Q75 sits near the end of a helix in the target, the chloroplast 30S ribosomal protein 3 of Cyanidiaceae. In the starting antibody Fv, both VH and VL reach this glutamine, and the site extends over neighboring loops and a second helix. Every structure and binding outcome here is computed, and none is measured.

Target: MKLKLKTVSSAHLLAIAVDQMLTATVFMPVTCYYFWPRTDAWNLLKTELESKVWIPISQRKQLLDEATHVINHWQNHAFLLVITGFLCYSS

Starting design, VH then VL: VH: QVQLVQSGAEMKKPGASVKVSCKASGYTFTKHRIHWVRQAPGQGLEWMGWIIPADGEANYAQKFQDWVTMTRDTSINTAYMELRLRSDDTAVYYCARRGHHEGGYGFDDWGQGTLVTVSS VL: DIQMTQSPSFLSASVGDRVTITCRASQGISDQLAWYQQKPGKAPKLLIYAADKLQRGVPSRFGGSGSGTEFTLTISSLQPEDFATYYCQQSLYFPFTFGPGTKVEIK

This is the structural model for those sequences.
């Protein structure tokens, strides 16, 4: 199972979500988009991922670490961020 | 080398406005947010908000939303914070920036601070 | 808003002592905690970022630890220049919030 952090950003808003990659071009939403700084996006994403017991703890931690990195990168820079995805495998 | 140089101390009466400046050098001004933080005498630090210099839009902590205006002039690499003063707004006002290199995740560059004293 | 608390509020110590300051967040902030040192009349100086990463130019006697809601700053052998006020600050949630500070004075 391949889970991917999905981000969309502008200088004013960062949106984060998790998708499942079914194929190289087909994605299925796992979570809603959460918007930083308008909401507590990191905590909302964490809570939704925790509610999905089929997600291994190691993959959840990896996805949340990447979300933290994306939030920090966005905070440190004031220009458009490119959509970033990370592959997490259930072993 | 990043530098943030602020305007000098101000003494004002309640109801007056103050506009504090923060001149940036040593980096590309439009690529990084400028944050404002205040500190009342003998008190802790309080984050006020940031401005995005590229388009001049700001995000404020809710507490300051109605009293503070953050602006900038990109031709002189300067950010401004304007506050309509009340008697309890005496404080040192700092501008600050988050790291653009190895630090990354904290305010590693600060202005020297601007004391604004409000007395009736 | 995330409430940040620090303990102790005030600390009296001698040169050479090991000093530990605790910071607590009202909800989990991952490792997104910074520590600042502030001397009277000066701007804060960044010591630690991401809970445990030492800022460039900061002496190795400073260390940070913690994750989630509980964090510590440790000074392994207090020096005369370390008498200051120390603040924690979270940056995972908007608005950013600081702890109330811990003043470290000479005993």
């Amino acid at each position: 199972m391949k889970l991917k952090l999905k981000t969309v950003s502008s200088a004013h808003l960062l949106a984060i979500a998790v998708d499942q990659m079914l194929t190289a071009t087909v994605f299925m939403p796992v979570t809603c988009y959460y918007f930083w700084p308008r909401t507590d996006a990191w905590n909302l994403l964490k809570t939704e991922l925790e509610s999905k017991v089929w997600i291994p703890i190691s993959q959840r931690k990896q996805l949340l670490d990447e979300a933290t990195h994306v939030i920090n990168h966005w905070q440190n820079h004031a220009f458009l961020l490119v959509i970033t995805g990370f592959l997490c495998y259930s072993s | 080398q990043v530098q943030l140089v602020q305007s000098g101390a101000e003494m004002k009466k309640p109801g007056a406005s103050v506009k504090v400046s923060c001149k940036a050098s040593g980096y590309t001004f439009t690529k990084h947010r400028i944050h404002w933080v205040r500190q009342a005498p003998g008190q802790g630090l309080e984050w006020m908000g940031w401005i995005i210099p590229a388009d001049g839009e700001a995000n404020y902590a809710q507490k300051f939303q109605d009293w503070v205006t953050m602006t900038r002039d990109t031709s002189i690499n300067t950010a401004y914070m304007e506050l309509r003063l009340r008697s309890d707004d005496t404080a040192v006002y700092y501008c600050a920036r988050r790291g653009h290199h190895e630090g990354g995740y904290g305010f590693d560059d600060w202005g020297q601070g601007t004391l604004v004293t409000v007395s009736s | 808003d995330i409430q940040m608390t620090q303990s102790p509020s005030f600390l009296s110590a001698s040169v050479g002592d090991r000093v530990t300051i605790t910071c607590r967040a009202s909800q989990g902030i991952s490792d997104q905690l910074a520590w600042y040192q502030q001397k009277p009349g000066k701007a804060p100086k960044l010591l630690i970022y991401a809970a445990d990463k030492l800022q460039r130019g900061v002496p190795s006697r400073f260390g940070g630890s913690g994750s989630g809601t509980e964090f510590t700053l440790t000074i392994s052998s207090l020096q005369p220049e370390d008498f200051a006020t120390y603040y924690c600050q979270q940056s995972l949630y908007f608005p950013f919030t600081f702890g109330p500070g811990t003043k470290v004075e000479i005993k």

Numbering is sequential along each chain. Binder residues are marked VH or VL; unmarked residues belong to the target.

## Two glutamates

VH E57 in CDR-H2 rests against H12, while VH E102 in CDR-H3 has no steady partner. Is predicted binding up, down or flat after VH E57→Q and VH E102→L?

Up, and this becomes the working design. The glutamine still meets H12, the leucine finds no lasting contact, and VH D55 gains L80. Shedding negative charge may help, but neither change can be credited alone.

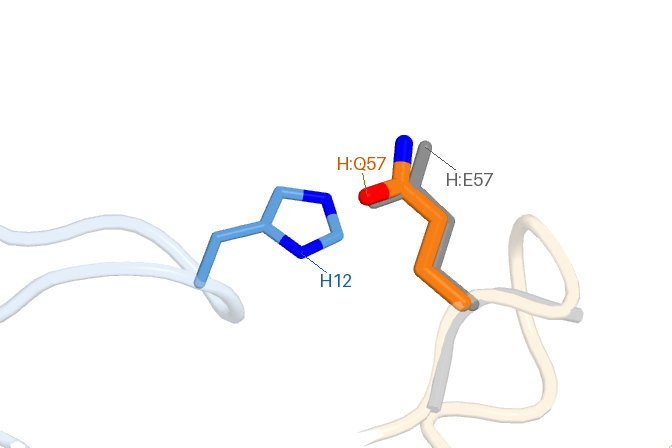
VH E57→Q beside H12, with the old side chain gray, the new one orange and the target blue. Only one of the repeated predictions is pictured each time, with dashes for its possible hydrogen bonds; a bond that most other predictions lack is treated as absent in the text.

## VH 35 and 54

VH H35 in CDR-H1 has no steady contact, and VH A54 in CDR-H2 lies against L80. Do VH H35→Y and VH A54→N damage the interface?

Yes, predicted binding suffers badly. The tyrosine hydrogen-bonds to the Q75 backbone, but the asparagine leaves L80, VH D55 does too, and VH K31 loses F79. The new bond may not repay the lost hydrophobic packing.

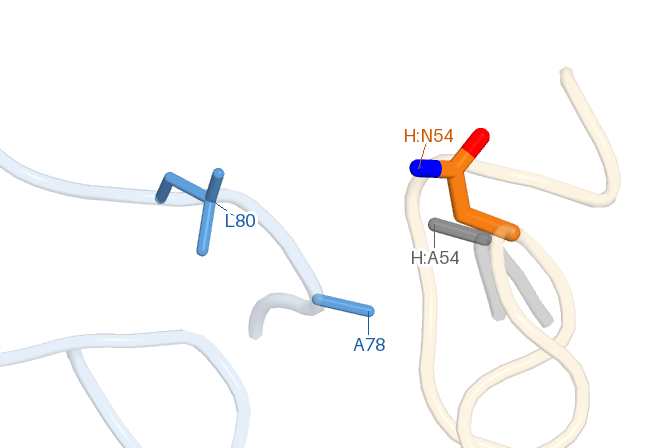
VH A54→N near A78 and L80.

## Two CDR-L3 rings

VL Y93 leans on W42 and N43, and VL F96 on Q75. Could VL Y93→H with VL F96→S tighten the hold?

No, the modelled hold is looser. The histidine keeps both neighbors and hydrogen-bonds to D40, but the serine loses Q75, as does a hydrogen bond from VH R98. Uncovering Q75 is a plausible cost, though the changes are not separated.

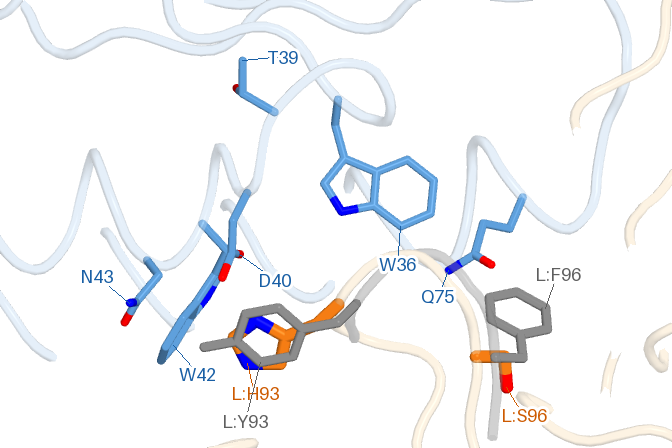
VL Y93→H and VL F96→S among W36, D40, W42, N43 and Q75.

## Beside P37

VL F94 in CDR-L3 rests on P37. Is predicted binding lower or higher after VL F94→Y?

Far lower, and no reliable binding geometry emerges. Tyrosine adds only a hydroxyl, so this spot may lack room or a partner for a polar tip.

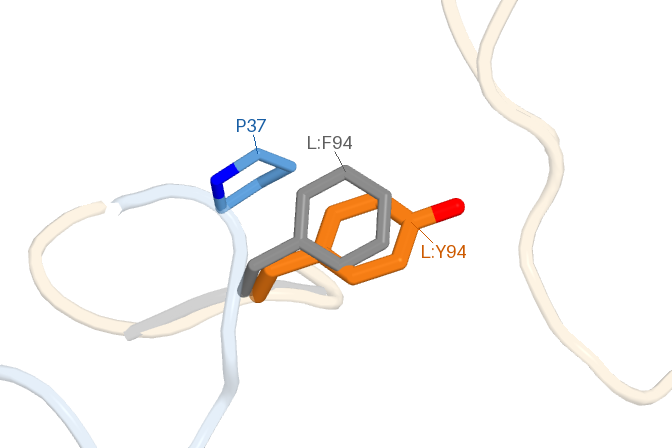
VL F94→Y near P37, overlaid on the earlier pose.

## VH 99

VH G99 in CDR-H3 just grazes N76. Does VH G99→L send computed binding up, down or nowhere?

Sharply down, with the antibody's placement uncertain. Leucine may crowd the loop or forbid a backbone shape that glycine allows.

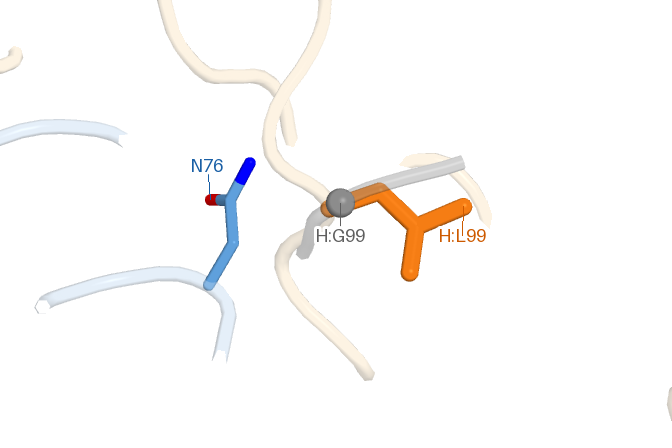
VH G99→L near N76, overlaid on the earlier pose.

## Beside H12

VH Q57 lies against H12. Does VH Q57→H harm the interface?

Yes, predicted binding suffers. The histidine still touches H12, but VH I52 loses A11 and H12, and VH R33 loses its bond to the H77 backbone. A rigid ring may disturb neighbors that flexible glutamine accommodates.

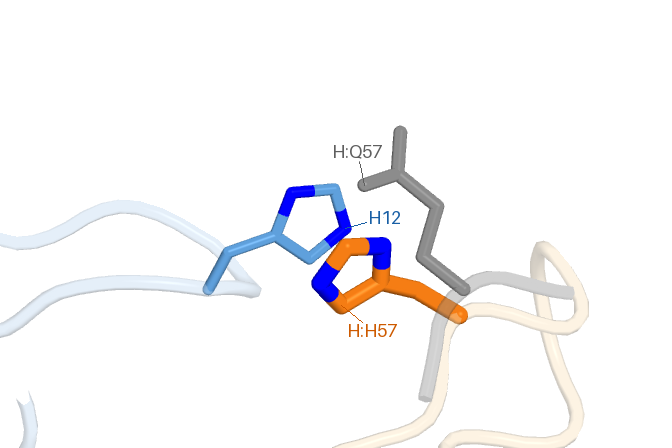
VH Q57→H beside H12.

## Polar partners of N76

VH H32 in CDR-H1 hydrogen-bonds to the N76 backbone, and VH R98 in CDR-H3 bonds to N72, Q75 and N76. Could VH H32→F and VH R98→Q give a tighter hold?

No, the predicted hold is far looser, and the complex cannot be placed with confidence. Phenylalanine has no side-chain donor and glutamine lacks arginine's reach, so either could break this network.

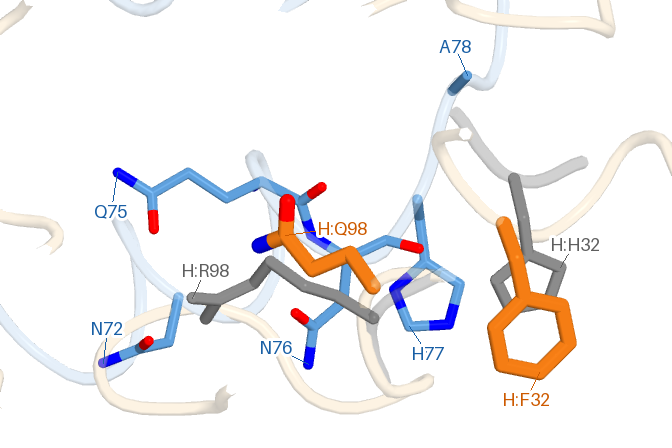
VH R98→Q and VH H32→F near N72, Q75 and N76, overlaid on the earlier pose.

## CDR-L1 at the helix

VL Q32 presses on T68 and hydrogen-bonds to N72. Is computed binding lower or higher after VL Q32→T?

Neither; it is essentially the same, and the working design stands. Threonine only brushes those residues, but VL S30 gains a bond to T68 and VL L92 reaches I71, perhaps compensating.

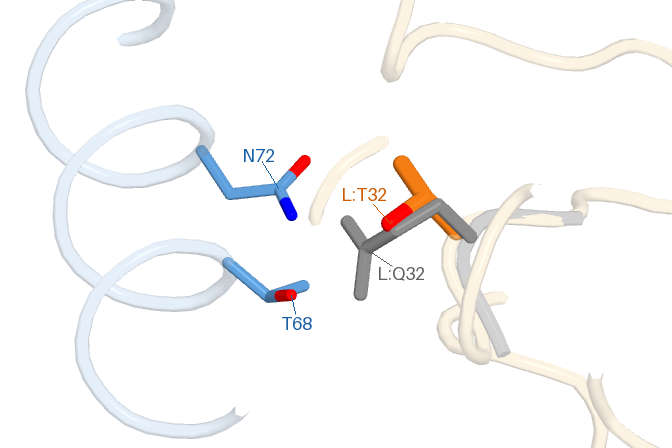
VL Q32→T near T68 and N72.

## VH 32 and VL 94

VH H32 bonds to the N76 backbone, and VL F94 covers P37. After VH H32→N and VL F94→L, is predicted binding up, down or flat?

Far down. Both replacements keep those contacts, yet VH D55 loses its bond to H12 and CDR-H2 leaves L80. The smaller side chains may shift how the antibody sits, with neither singled out.

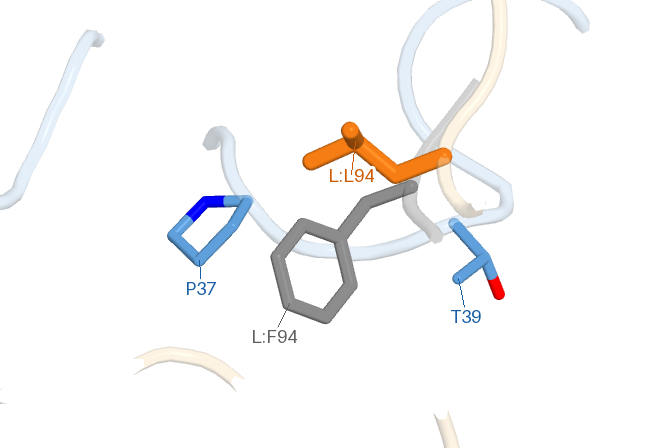
VL F94→L near P37 and T39.

## Beside W42

VL L92 in CDR-L3 nestles against W42. Does VL L92→Y damage the interface?

Yes, predicted binding suffers greatly, and no dependable pose results. The space by W42 probably suits a compact aliphatic group better than a long ring.

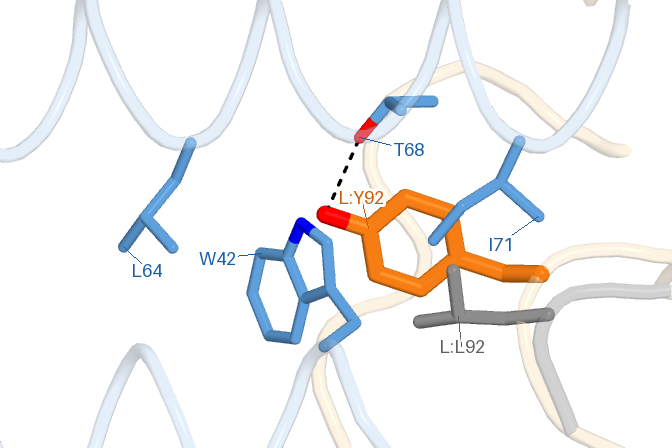
VL L92→Y among W42, L64, T68 and I71.

## A charge in CDR-H1

VH K31 lies against F79 and makes a backbone-to-backbone hydrogen bond with A78. Could VH K31→E tighten the hold?

Yes, the modelled hold is tighter, and the change joins the working design. Glutamate keeps both interactions, so the contacts do not explain the gain. Longer-range electrostatics may contribute.

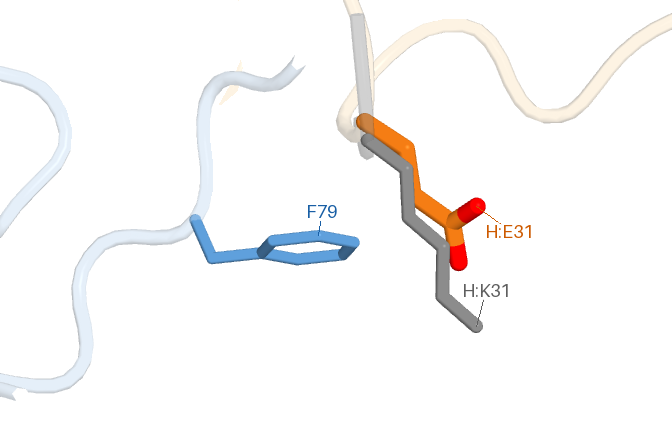
VH K31→E beside F79.

## The CDR-H3 tyrosine

VH Y105 hydrogen-bonds to H69 and lies over N72. Is predicted binding lower or higher after VH Y105→A?

Much lower. Alanine scarcely reaches N72 and N76. VH H101 and VH L102 pick up contacts while VH G104 loses its bond to N76, suggesting a rearranged loop that cannot make up for the ring.

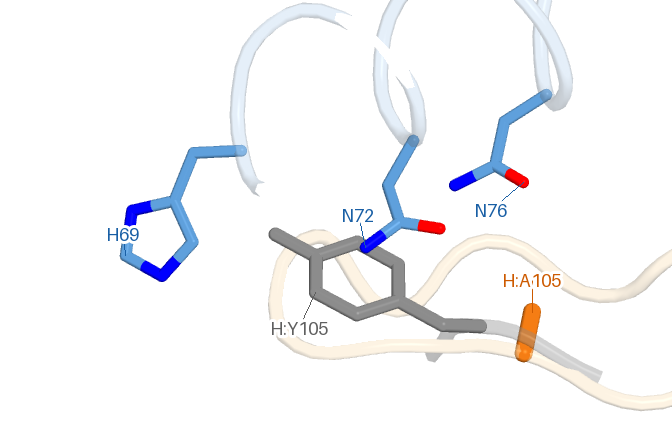
VH Y105→A near H69, N72 and N76.

## VH 52 and VL 91

VH I52 in CDR-H2 touches A11 and H12, and the backbone of VL S91 in CDR-L3 bonds to Q75. Is computed binding up, down or flat after VH I52→L and VL S91→L?

Steeply down, without a trustworthy pose. Altered branching near H12 or added bulk near Q75 could be responsible.

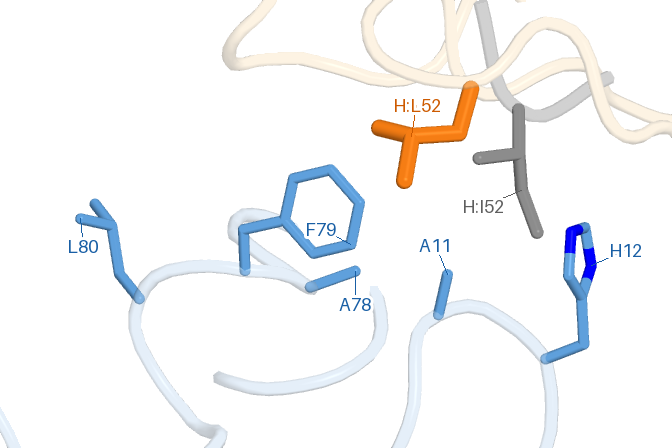
VH I52→L among A11, H12, A78, F79 and L80.

## Facing N72

VL Q32 still touches T68 and bonds to N72. Does VL Q32→S harm the interface?

No, it likely benefits binding, and the working design takes it up. Serine keeps the N72 bond, VH R98 gains one to the N72 backbone, and VH Y105 settles onto H69, although VL Y93 and VL F94 shed some packing. A small donor may let the helix sit closer, with threonine's extra methyl hindering the same bond.

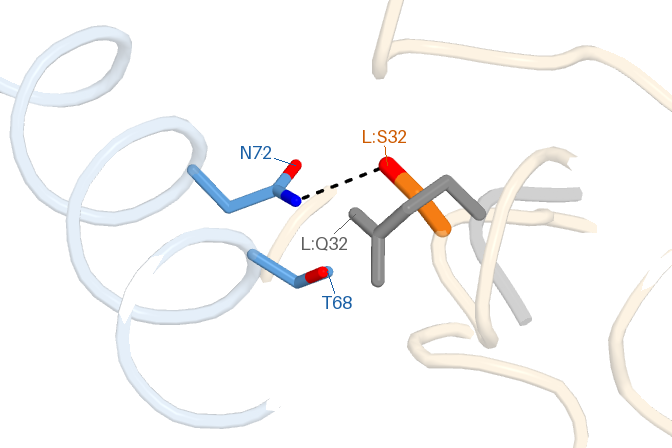
VL Q32→S near T68 and N72.

## VL 31

VL D31 in CDR-L1 makes only glancing contact with T68. Could VL D31→Q give a tighter hold?

No, the predicted hold is far looser. Glutamine finds no steady partner, and VH R33, VH W50 and VH Y105 lose packing on A78, W36 and H73, respectively. Local contacts do not explain so large a drop; aspartate may support the loop's shape.

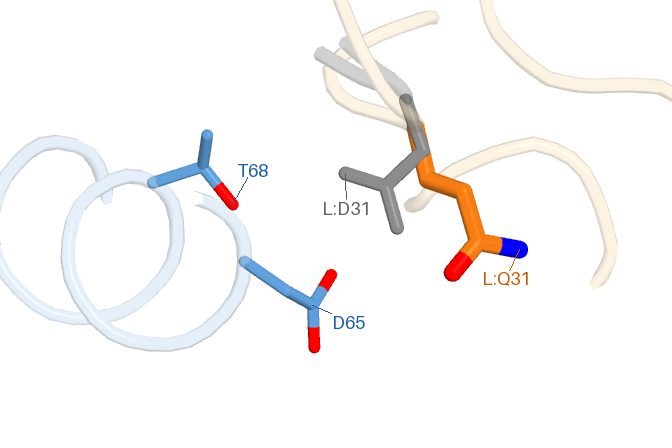
VL D31→Q near D65 and T68.

## Along H69 and H73

VH Y105 now spans H69, N72 and H73, with a hydrogen bond to H69. Is modelled binding lower or higher after VH Y105→N?

Far lower. Asparagine only skims N72, and VH R98 and VL S91 each lose a bond to that residue. As with alanine, a short side chain seems unable to cover this helix face.

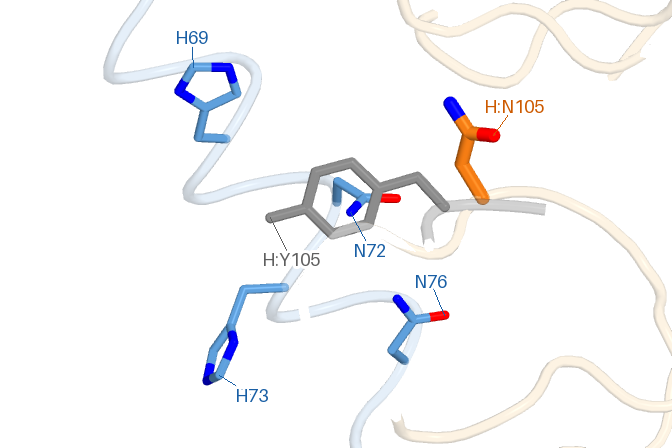
VH Y105→N near H69, N72, H73 and N76.

## VH 103

VH G103 in CDR-H3 lightly brushes N76. Is predicted binding up, down or flat after VH G103→F?

Far down. The ring finds no stable contact, and VH W50 loses W36 and P37 while VL gains bonds to N43. Replacing glycine may reshape the loop and tilt the antibody.

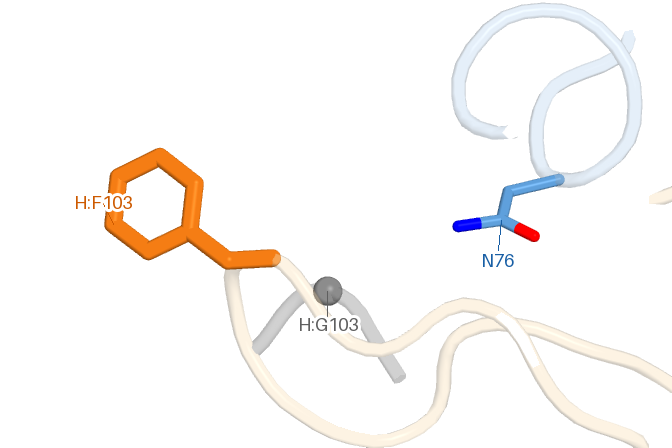
VH G103→F near N76.

## What the target asks for

The best design carries VH K31→E, VH E57→Q, VH E102→L and VL Q32→S. It is predicted to bind far better than the start, with a confidently modelled interface.

Its sequence: VH: QVQLVQSGAEMKKPGASVKVSCKASGYTFTEHRIHWVRQAPGQGLEWMGWIIPADGQANYAQKFQDWVTMTRDTSINTAYMELRLRSDDTAVYYCARRGHHLGGYGFDDWGQGTLVTVSS VL: DIQMTQSPSFLSASVGDRVTITCRASQGISDSLAWYQQKPGKAPKLLIYAADKLQRGVPSRFGGSGSGTEFTLTISSLQPEDFATYYCQQSLYFPFTFGPGTKVEIK

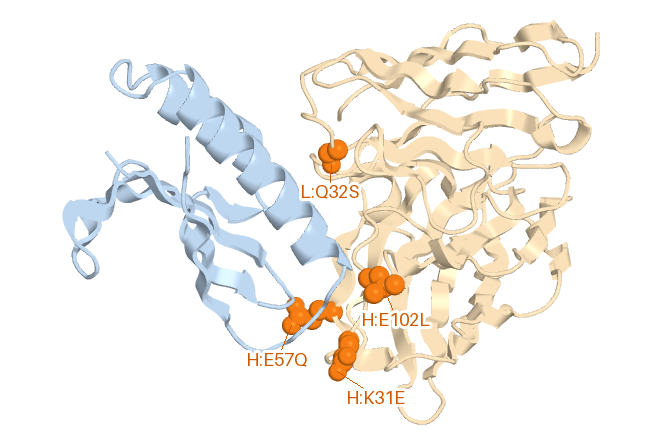
The whole final complex, with the target pale blue, the binder pale orange and the changed side chains as orange spheres.

The predictions favor hydrogen-bond partners around N72, Q75 and N76: long arginines at VH 33 and VH 98, histidine at VH 32, and small serines at VL 32 and VL 91. Tyrosine at VH 105 supplies both a broad ring and a bond to H69.

Around that polar center, they favor fitted hydrophobic packing, with VH W50, VL F94 and VL F96 at the W36, P37 and Q75 surface, VL L92 against W42, and VH I52 and VH A54 by H12 and L80. Glutamate is preferred to lysine at VH 31, and glutamine to histidine at VH 57.

They disfavor shortening VH Y105, putting tyrosine at VL 92 or VL 94, and adding bulk at VH G99 or VH G103. Even a residue with little target contact, such as VL D31, can be costly to replace.